The target was an ASCH domain-containing protein from Burkholderia, with the sequence: MSTQMCIDLPAVEPVVSTEIVLSLQDRAYELIKSGVKKLEFRKRWRSGPCIAYIYRSGSRKELSAYMKLGAPIYGSPQEIGRLAEQMLPGNGPAVEEYLMSTQGGYAIPIEEFREFPPFSLAELRVMGFHPPQYFFYLSNYPELQRALEVRRYG

The starting binder was a nanobody (VHH), numbered sequentially along its chain: QVQLQESGGGLVQPGGSLRLSCAASGFISKSAFMSWVRQAPGKGLEVVSDILGNGNFTYYADSVRGRFTISRDNAKNTLYLQMNSLKPEDTAVYYCAKLLFVGDEDRFDYRGPGTQVTVSS

Structure prediction before any mutation:
């Protein structure tokens, strides 16, 4: 596609970010909301940045926020432990030990966090939602995706 | 190596109060998160409250918010949990612990042997 340029085509199409739904327990949610937790640490993760909508799996049972996740950083336990130490002094050795079982893992930057009026679990179930054990891609749930766009931007 | 010892548990009537203490030996960074966690009979571990030693963050589980207060005395190397308006549902072994921030799991670096709290009518 080509050279006429301008307009349509190359007219730059908006890049659609990958969108996921992720479960978090209330403690992790509050740490992210406060700004104390700026990195998520995982033994296994997907590639590339994404928008993660957050389902609170504890007592709240509601989907109430999103976060922008940057490109994950893969490294040895020692390398990821150093990132954890920079984020919160004293936390590095704990994260390093956690990742020894997989001899490596991911640090995932949390670049933005924003709350919106929550969807209850009952509302979510009407749209075919089931709480994820890890995460799922929002593209598999187009009704939920449309509802979240309204709630996020409305 | 840090060792933790909880104390202050006991038997109390509903509506009563207890104050738990956790004495730490060894190094605890002022930037470390320290927590109270509990295990009710037949249940898993529940994080009750967290405190960051520089004072910038506290967390309370919804089940205890407004009733429990976490505090920390860095000079005495001691963590406290003031527990008011106790309910039978608060019956559990309470542990003092250092937290890990490791994804979607509650992981604890180390904890003490725990102190029993029993709330019985």
């Amino acid at each position: 596609m080509s050279t006429q340029m301008c307009i349509d085509l190359p007219a730059v199409e908006p890049v659609v970010s990958t969108e996921i739904v992720l479960s978090l327990q209330d403690r992790a949610y509050e740490l992210i909301k406060s700004g104390v937790k700026k990195l998520e640490f995982r033994k296994r993760w997907r590639s590339g940045p994404c928008i993660a909508y957050i389902y609170r799996s504890g007592s709240r049972k509601e989907l109430s926020a999103y976060m922008k996740l940057g490109a994950p950083i893969y490294g040895s336990p020692q390398e990821i432990g150093r990132l954890a130490e920079q984020m919160l002094p004293g936390n590095g050795p704990a994260v390093e030990e956690y990742l020894m079982s997989t001899q490596g893992g991911y640090a995932i930057p949390i670049e933005e966090f924003r709350e919106f009026p929550p969807f209850s679990l009952a509302e979510l179930r009407v749209m075919g939602f089931h709480p994820p054990q890890y995460f799922f891609y929002l593209s598999n749930y187009p009704e939920l995706q449309r509802a979240l766009e309204v709630r996020r931007y409305g | 190596q840090v060792q933790l010892q909880e104390s202050g548990g006991g038997l109390v009537q509903p509506g009563g109060s207890l104050r738990l203490s956790c004495a730490a030996s060894g190094f605890i960074s002022k930037s470390a998160f320290m927590s109270w966690v509990r295990q009710a009979p037949g249940k898993g571990l529940e994080v009750v409250s967290d405190i960051l030693g520089n004072g910038n963050f506290t967390y309370y589980a919804d089940s205890v918010r407004g009733r429990f207060t976490i505090s920390r005395d860095n000079a005495k190397n001691t963590l406290y949990l003031q527990m008011n308006s106790l309910k039978p549902e608060d019956t559990a072994v309470y542990y003092c612990a250092k937290l890990l921030f490791v994804g979607d799991e509650d992981r604890f670096d180390y904890r003490g042997p725990g102190t029993q709290v029993t709330v019985s009518s």

All structures and effects on binding described here were computed, and none was measured.

## Variant 1: F57->M, V102->W, G103->R

In the binder's CDR2, F57 lay against target E30, L31, S34 and V36. In CDR3, V102 touched target V95 and Y98, and G103 shared a backbone hydrogen bond with target F41. Changing all three gave a far poorer predicted binder, and the starting design remained the parent sequence. The variant could not be placed reliably on the target. Two bulky side chains may have crowded CDR3, although no single change could be blamed.

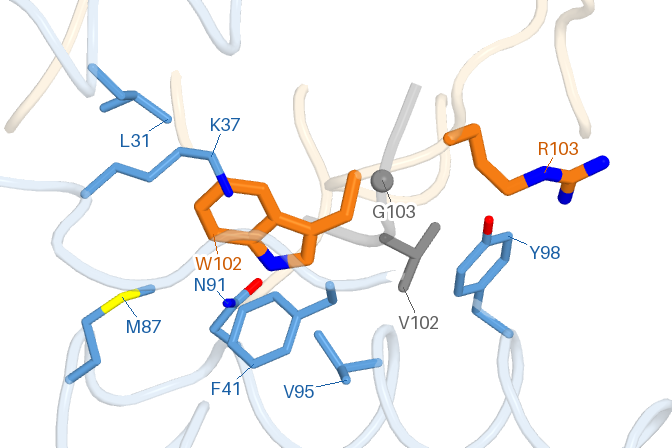
V102->W and G103->R near target F41, V95 and Y98, with old side chains in gray, new ones in orange and target residues in blue. Only one of the repeated predictions is pictured each time, with dashes for its possible hydrogen bonds; the text follows the consensus of the predictions, so the two can differ.

## Variant 2: Y59->N

Binder Y59, in CDR2, rested on target helix residues D26, R27 and E30. Predicted affinity fell with asparagine, and the change was dropped. No dependable binding geometry emerged, but the short amide probably could not cover the helix as the aromatic ring had.

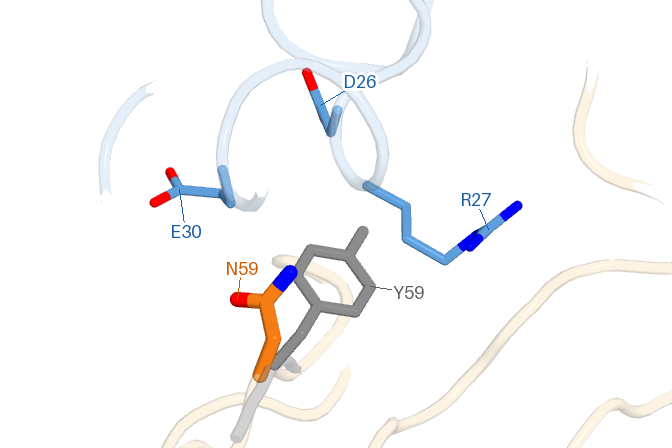
Y59->N, overlaid on the parent's pose, with target D26, R27 and E30.

## Variant 3: D104->Y

Binder D104, in CDR3, only grazed target S23, Q25, E40, R42, Q133 and Y134. Tyrosine was predicted to strengthen binding, and it entered the parent sequence. The new ring settled against target R42 and Y134. Aromatic side chains pair well with arginine and with other rings, so the gain plausibly came from filling a loosely occupied site, perhaps helped by removing a negative charge near target E40.

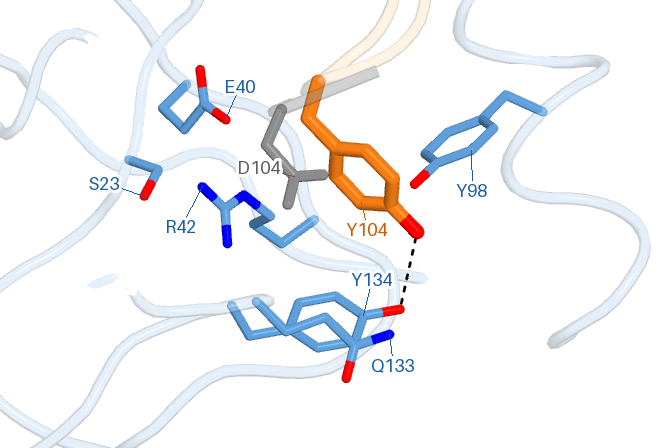
D104->Y with target S23, E40, R42 and Y134.

## Variant 4: F33->D, G103->K, D106->E

Binder F33, in CDR1, contacted target L31. In CDR3, G103 lightly touched target E40 and F41, and D106 formed a salt bridge with target R27. Predicted affinity was much lower after the three changes, and none was kept. The modelled complex was too uncertain to assign contacts. A carboxylate beside leucine and a long side chain in place of glycine were both possible liabilities.

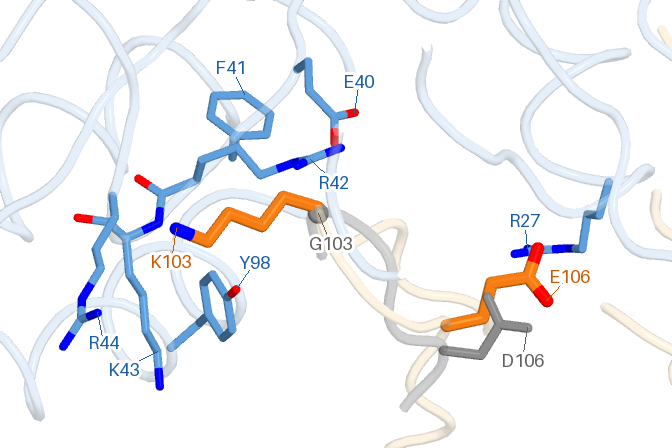
G103->K and D106->E, overlaid on the parent's pose, with target R27, E40 and F41.

## Variant 5: F101->I

The ring of binder F101, in CDR3, met target L31 and K37, while its backbone hydrogen-bonded to target N91. The isoleucine variant was a better predicted binder and became the parent sequence. I101 fitted against target F41, N91 and V95, with a backbone hydrogen bond to target K37. Nearby, the backbones of binder L100 and G103 gained hydrogen bonds to target R27 and Q25, respectively, although binder D62 lost one to target S59. The smaller, branched hydrophobe probably let the loop seat more closely.

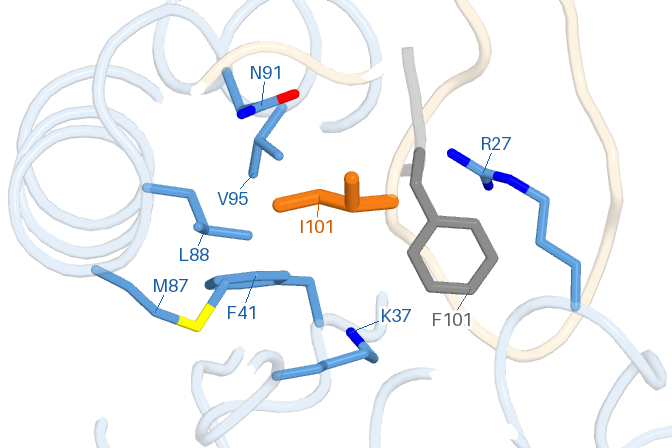
F101->I with target K37, F41, N91 and V95.

## Variant 6: D106->P

Binder D106 now lay against target Q25. With proline as the only change, predicted affinity fell sharply, so the parent sequence stood. P106 made only glancing contact with target Q25 and R27, and the backbone hydrogen bonds from binder L100 and G103 to those residues disappeared. Proline restricts the backbone, and in this setting it may have distorted the loop without gaining enough contact in return.

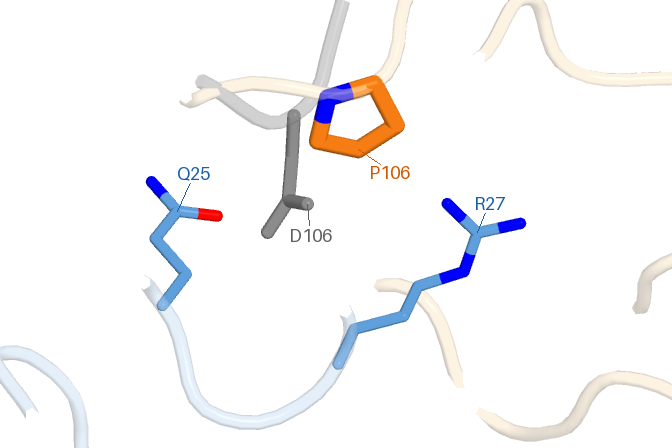
D106->P with target Q25 and R27.

## Variant 7: G53->N, F57->Y, D106->P

Binder G53, in CDR2, had no consistent target contact; F57 covered target E30, L31, S34 and V36; and D106 touched target Q25. Together, the changes were predicted to strengthen binding greatly, and all three passed into the parent sequence.

The binder shifted on the target. Its N53 hydrogen-bonded to the backbone of target P89, while Y57 kept the old ring's contacts and added a hydrogen bond to the backbone of target L31. Binder P106 nestled against target R27, A28 and L31, its backbone hydrogen-bonding to R27, and binder F33 moved from target L31 to G90 and N91. Because the same proline had been harmful alone, the CDR2 changes may have favored an orientation that accommodated it. Their separate contributions were not resolved.

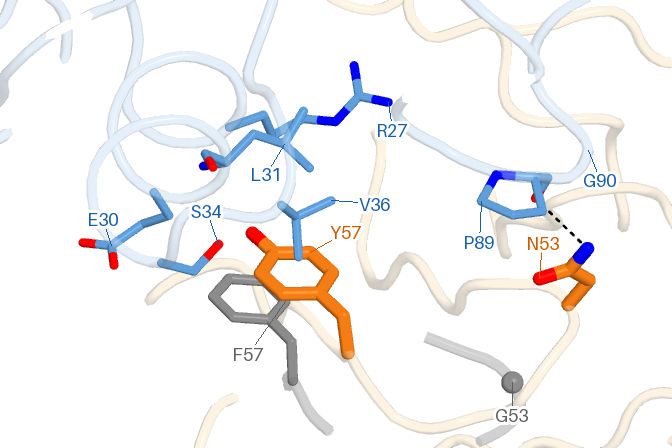
F57->Y and G53->N with target E30, L31, S34, V36 and P89.

## Variant 8: S31->G

Binder S31, in CDR1, scarcely reached target G90. Predicted affinity was essentially unchanged with glycine, and serine was retained. G31 was equally peripheral, suggesting that this side chain mattered little. Binder Y104 gained contacts with target L22 and E40, without evident benefit.

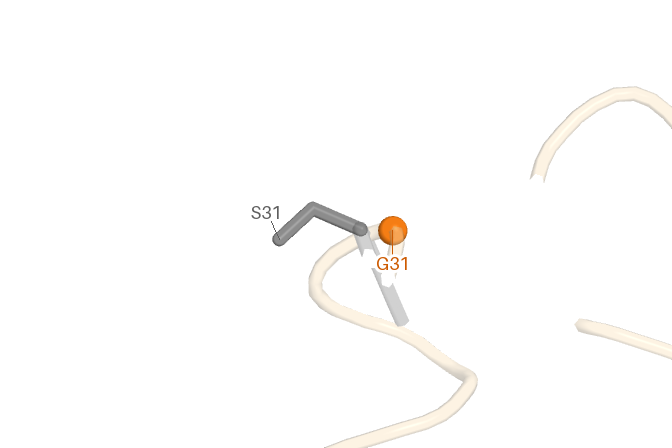
S31->G, with no target residue near enough to be drawn.

## Variant 9: N56->S, Y104->S, P106->V

Binder N56, in CDR2, had no lasting contact with the target. Y104 lay against target S23, L24 and R42 and hydrogen-bonded to the backbones of target S23 and Y134, while P106 engaged target R27, A28 and L31. This variant was a much poorer predicted binder and was set aside. Binder S56 stayed unengaged, S104 only skimmed the surface, and V106 touched target R27 alone. Losing the tyrosine's reach and the proline's fit could each have contributed.

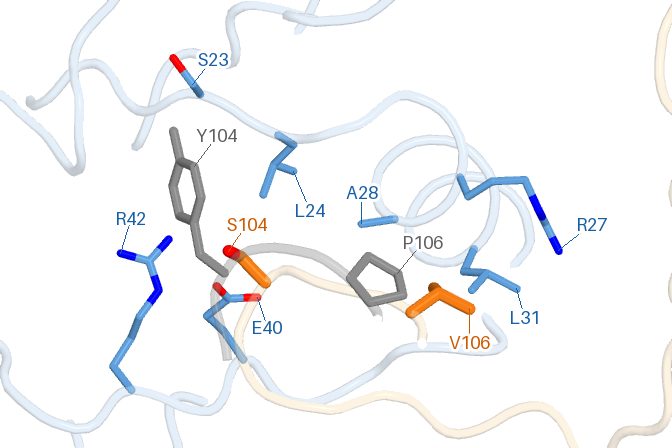
Y104->S and P106->V with target S23, L24, R27, A28, L31 and R42.

## Variant 10: V102->F, Y104->H, E105->Q

Binder V102 sat against target A94, V95 and Y98, and Y104 bridged target S23, L24, R42 and Y134. Its neighbor E105 contacted target L24 and Q25, hydrogen-bonding to the latter's backbone. The combination was predicted to weaken binding substantially and was not adopted. Binder F102 kept valine's partners, but H104 and Q105 lost their hydrogen bonds and close contacts. That pointed to positions 104 and 105, although the larger F102 might also have displaced them.

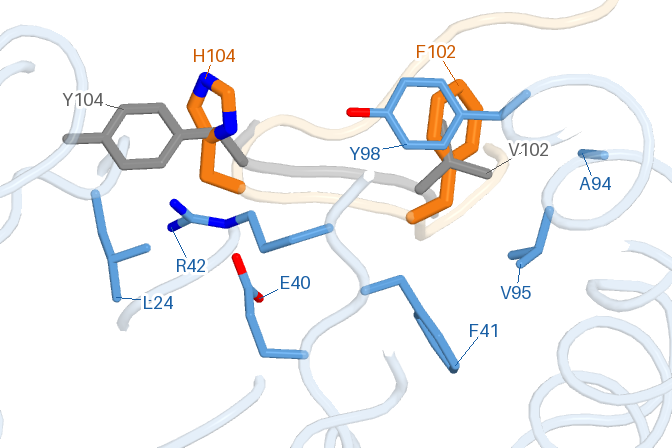
Y104->H and V102->F with target L24, R42, A94, V95 and Y98.

## Variant 11: F33->L

Binder F33 rested on target L88, G90 and N91. Predicted affinity was far lower with leucine, so phenylalanine stayed. L33 contacted target L31 instead, and binder N53, Y57 and P106 all lost their hydrogen bonds to the target. Hydrophobicity alone seemed insufficient here, and the broad, flat ring probably helped hold the binder in register.

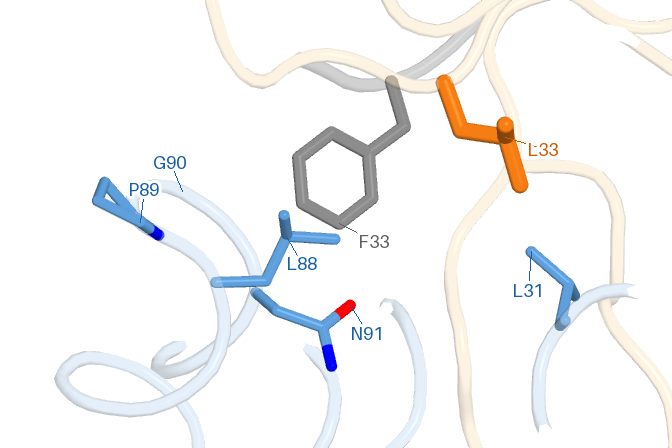
F33->L with target L31, L88, G90 and N91.

## Variant 12: S35->Q, I101->H, E105->S

Binder S35, in CDR1, brushed target R27. I101 touched target L31 and made a backbone hydrogen bond to target N91, and E105 engaged target L24 and Q25. The changes produced a far poorer predicted binder and were discarded. No trustworthy pose was obtained, leaving the cause uncertain. A polar ring at a hydrophobic position, crowding by glutamine and the short reach of serine were all candidates.

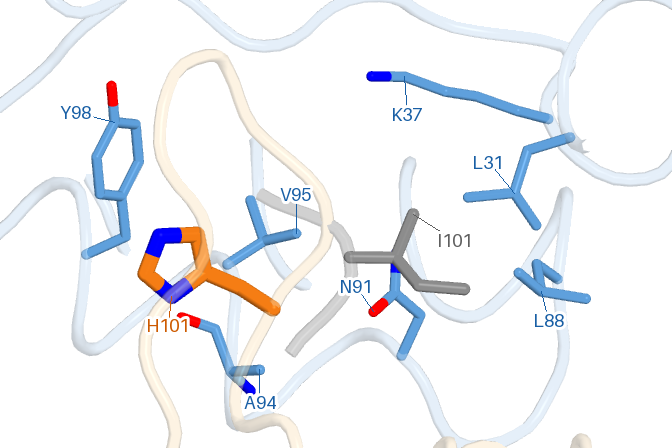
I101->H, overlaid on the parent's pose, with target L31, K37, N91 and V95.

## Variant 13: D50->E

Binder D50, in CDR2, formed a salt bridge with target R27. When it was lengthened to glutamate, predicted affinity fell steeply, and the parent sequence was kept. E50 preserved the salt bridge and also pressed against the arginine. However, binder F33 moved from target G90 and N91 to L31 and V36, and binder L52 lost contact with target V36. The extra methylene may have pushed the neighboring interface out of alignment.

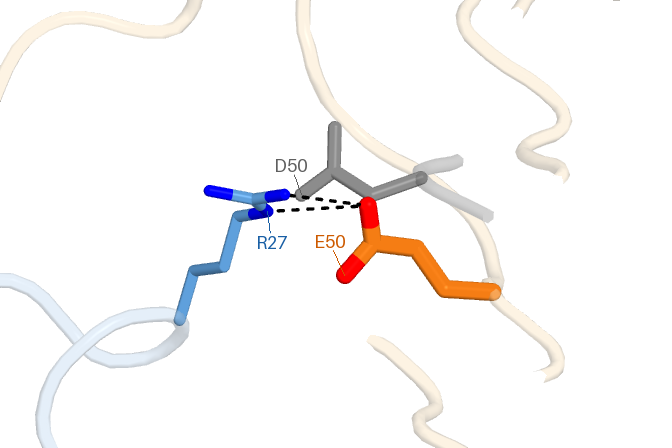
D50->E with target R27.

## Variant 14: F33->V, V102->P, P106->D

Binder F33 contacted target L88, G90 and N91; V102 met target A94, V95 and Y98; and P106 lay on target R27, A28 and L31. Replacing them was predicted to weaken binding greatly, and none of the changes was carried forward. In an altered pose, binder V33 hardly reached target L88, P102 contacted target K37 and L88, and D106 formed a salt bridge with target R27. Binder N53 and Y57 lost their hydrogen bonds. The added charge pair apparently could not offset the wider loss of fit.

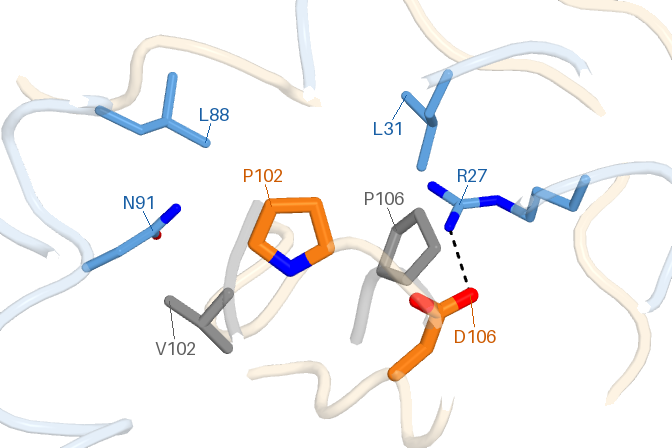
V102->P and P106->D, with the parent binder overlaid on the new pose, beside target R27, L31, L88 and N91.

## Variant 15: Y57->W

Binder Y57 spanned target E30, L31, S34 and V36 and hydrogen-bonded to the L31 backbone. Tryptophan left predicted affinity about level, and tyrosine remained in the parent sequence. W57 covered target E30, L31 and V36 and hydrogen-bonded to target S34 instead. The site appeared to accept either aromatic ring with its hydrogen-bond donor.

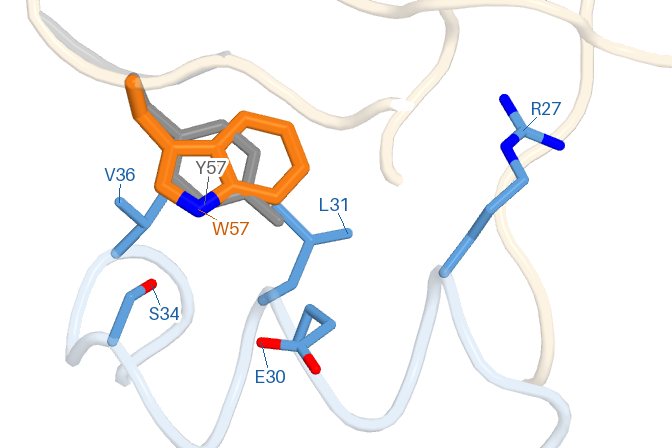
Y57->W with target E30, L31, S34 and V36.

## The final design and the preferences of the target

Variant 7 ranked highest overall. It carried G53->N, F57->Y, F101->I, D104->Y and D106->P, had a confidently modelled interface, and was a far better predicted binder than the starting design.

Its sequence was: QVQLQESGGGLVQPGGSLRLSCAASGFISKSAFMSWVRQAPGKGLEVVSDILNNGNYTYYADSVRGRFTISRDNAKNTLYLQMNSLKPEDTAVYYCAKLLIVGYEPRFDYRGPGTQVTVSS

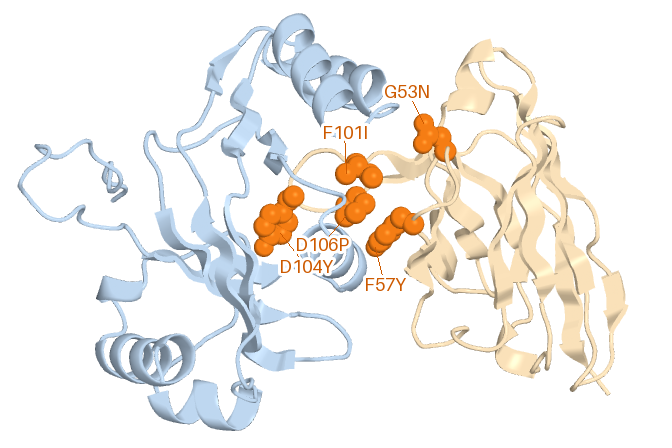
The final complex, with the target in pale blue, the binder in pale orange and side chains that differ from the start as orange spheres.

The predictions favored a binder that closely covered the target helix around R27 and L31. Binder D50 supplied a short acidic partner for the arginine, Y59 an aromatic cover, and position 57 a tyrosine or tryptophan. Across target L88 to N91, the preferred arrangement combined binder F33 with a hydrogen bond from N53.

In the binder's CDR3, the predictions favored isoleucine over phenylalanine at 101, and tyrosine at 104 to reach target R42 and Y134. The best design also kept a compact hydrophobe at 102, glycine at 103 and glutamate at 105, although these positions were changed only in combinations. Proline at 106 was favored only alongside N53 and Y57, while binder position 31 tolerated losing its side chain.

The predictions argued against replacing the binder's aromatic residues at 33, 59 and 104 with smaller ones, against lengthening the acid at 50 and, less certainly, against long basic side chains at 103. Preserving charge or hydrophobicity was not enough to maintain predicted affinity, which also depended on side-chain length and shape.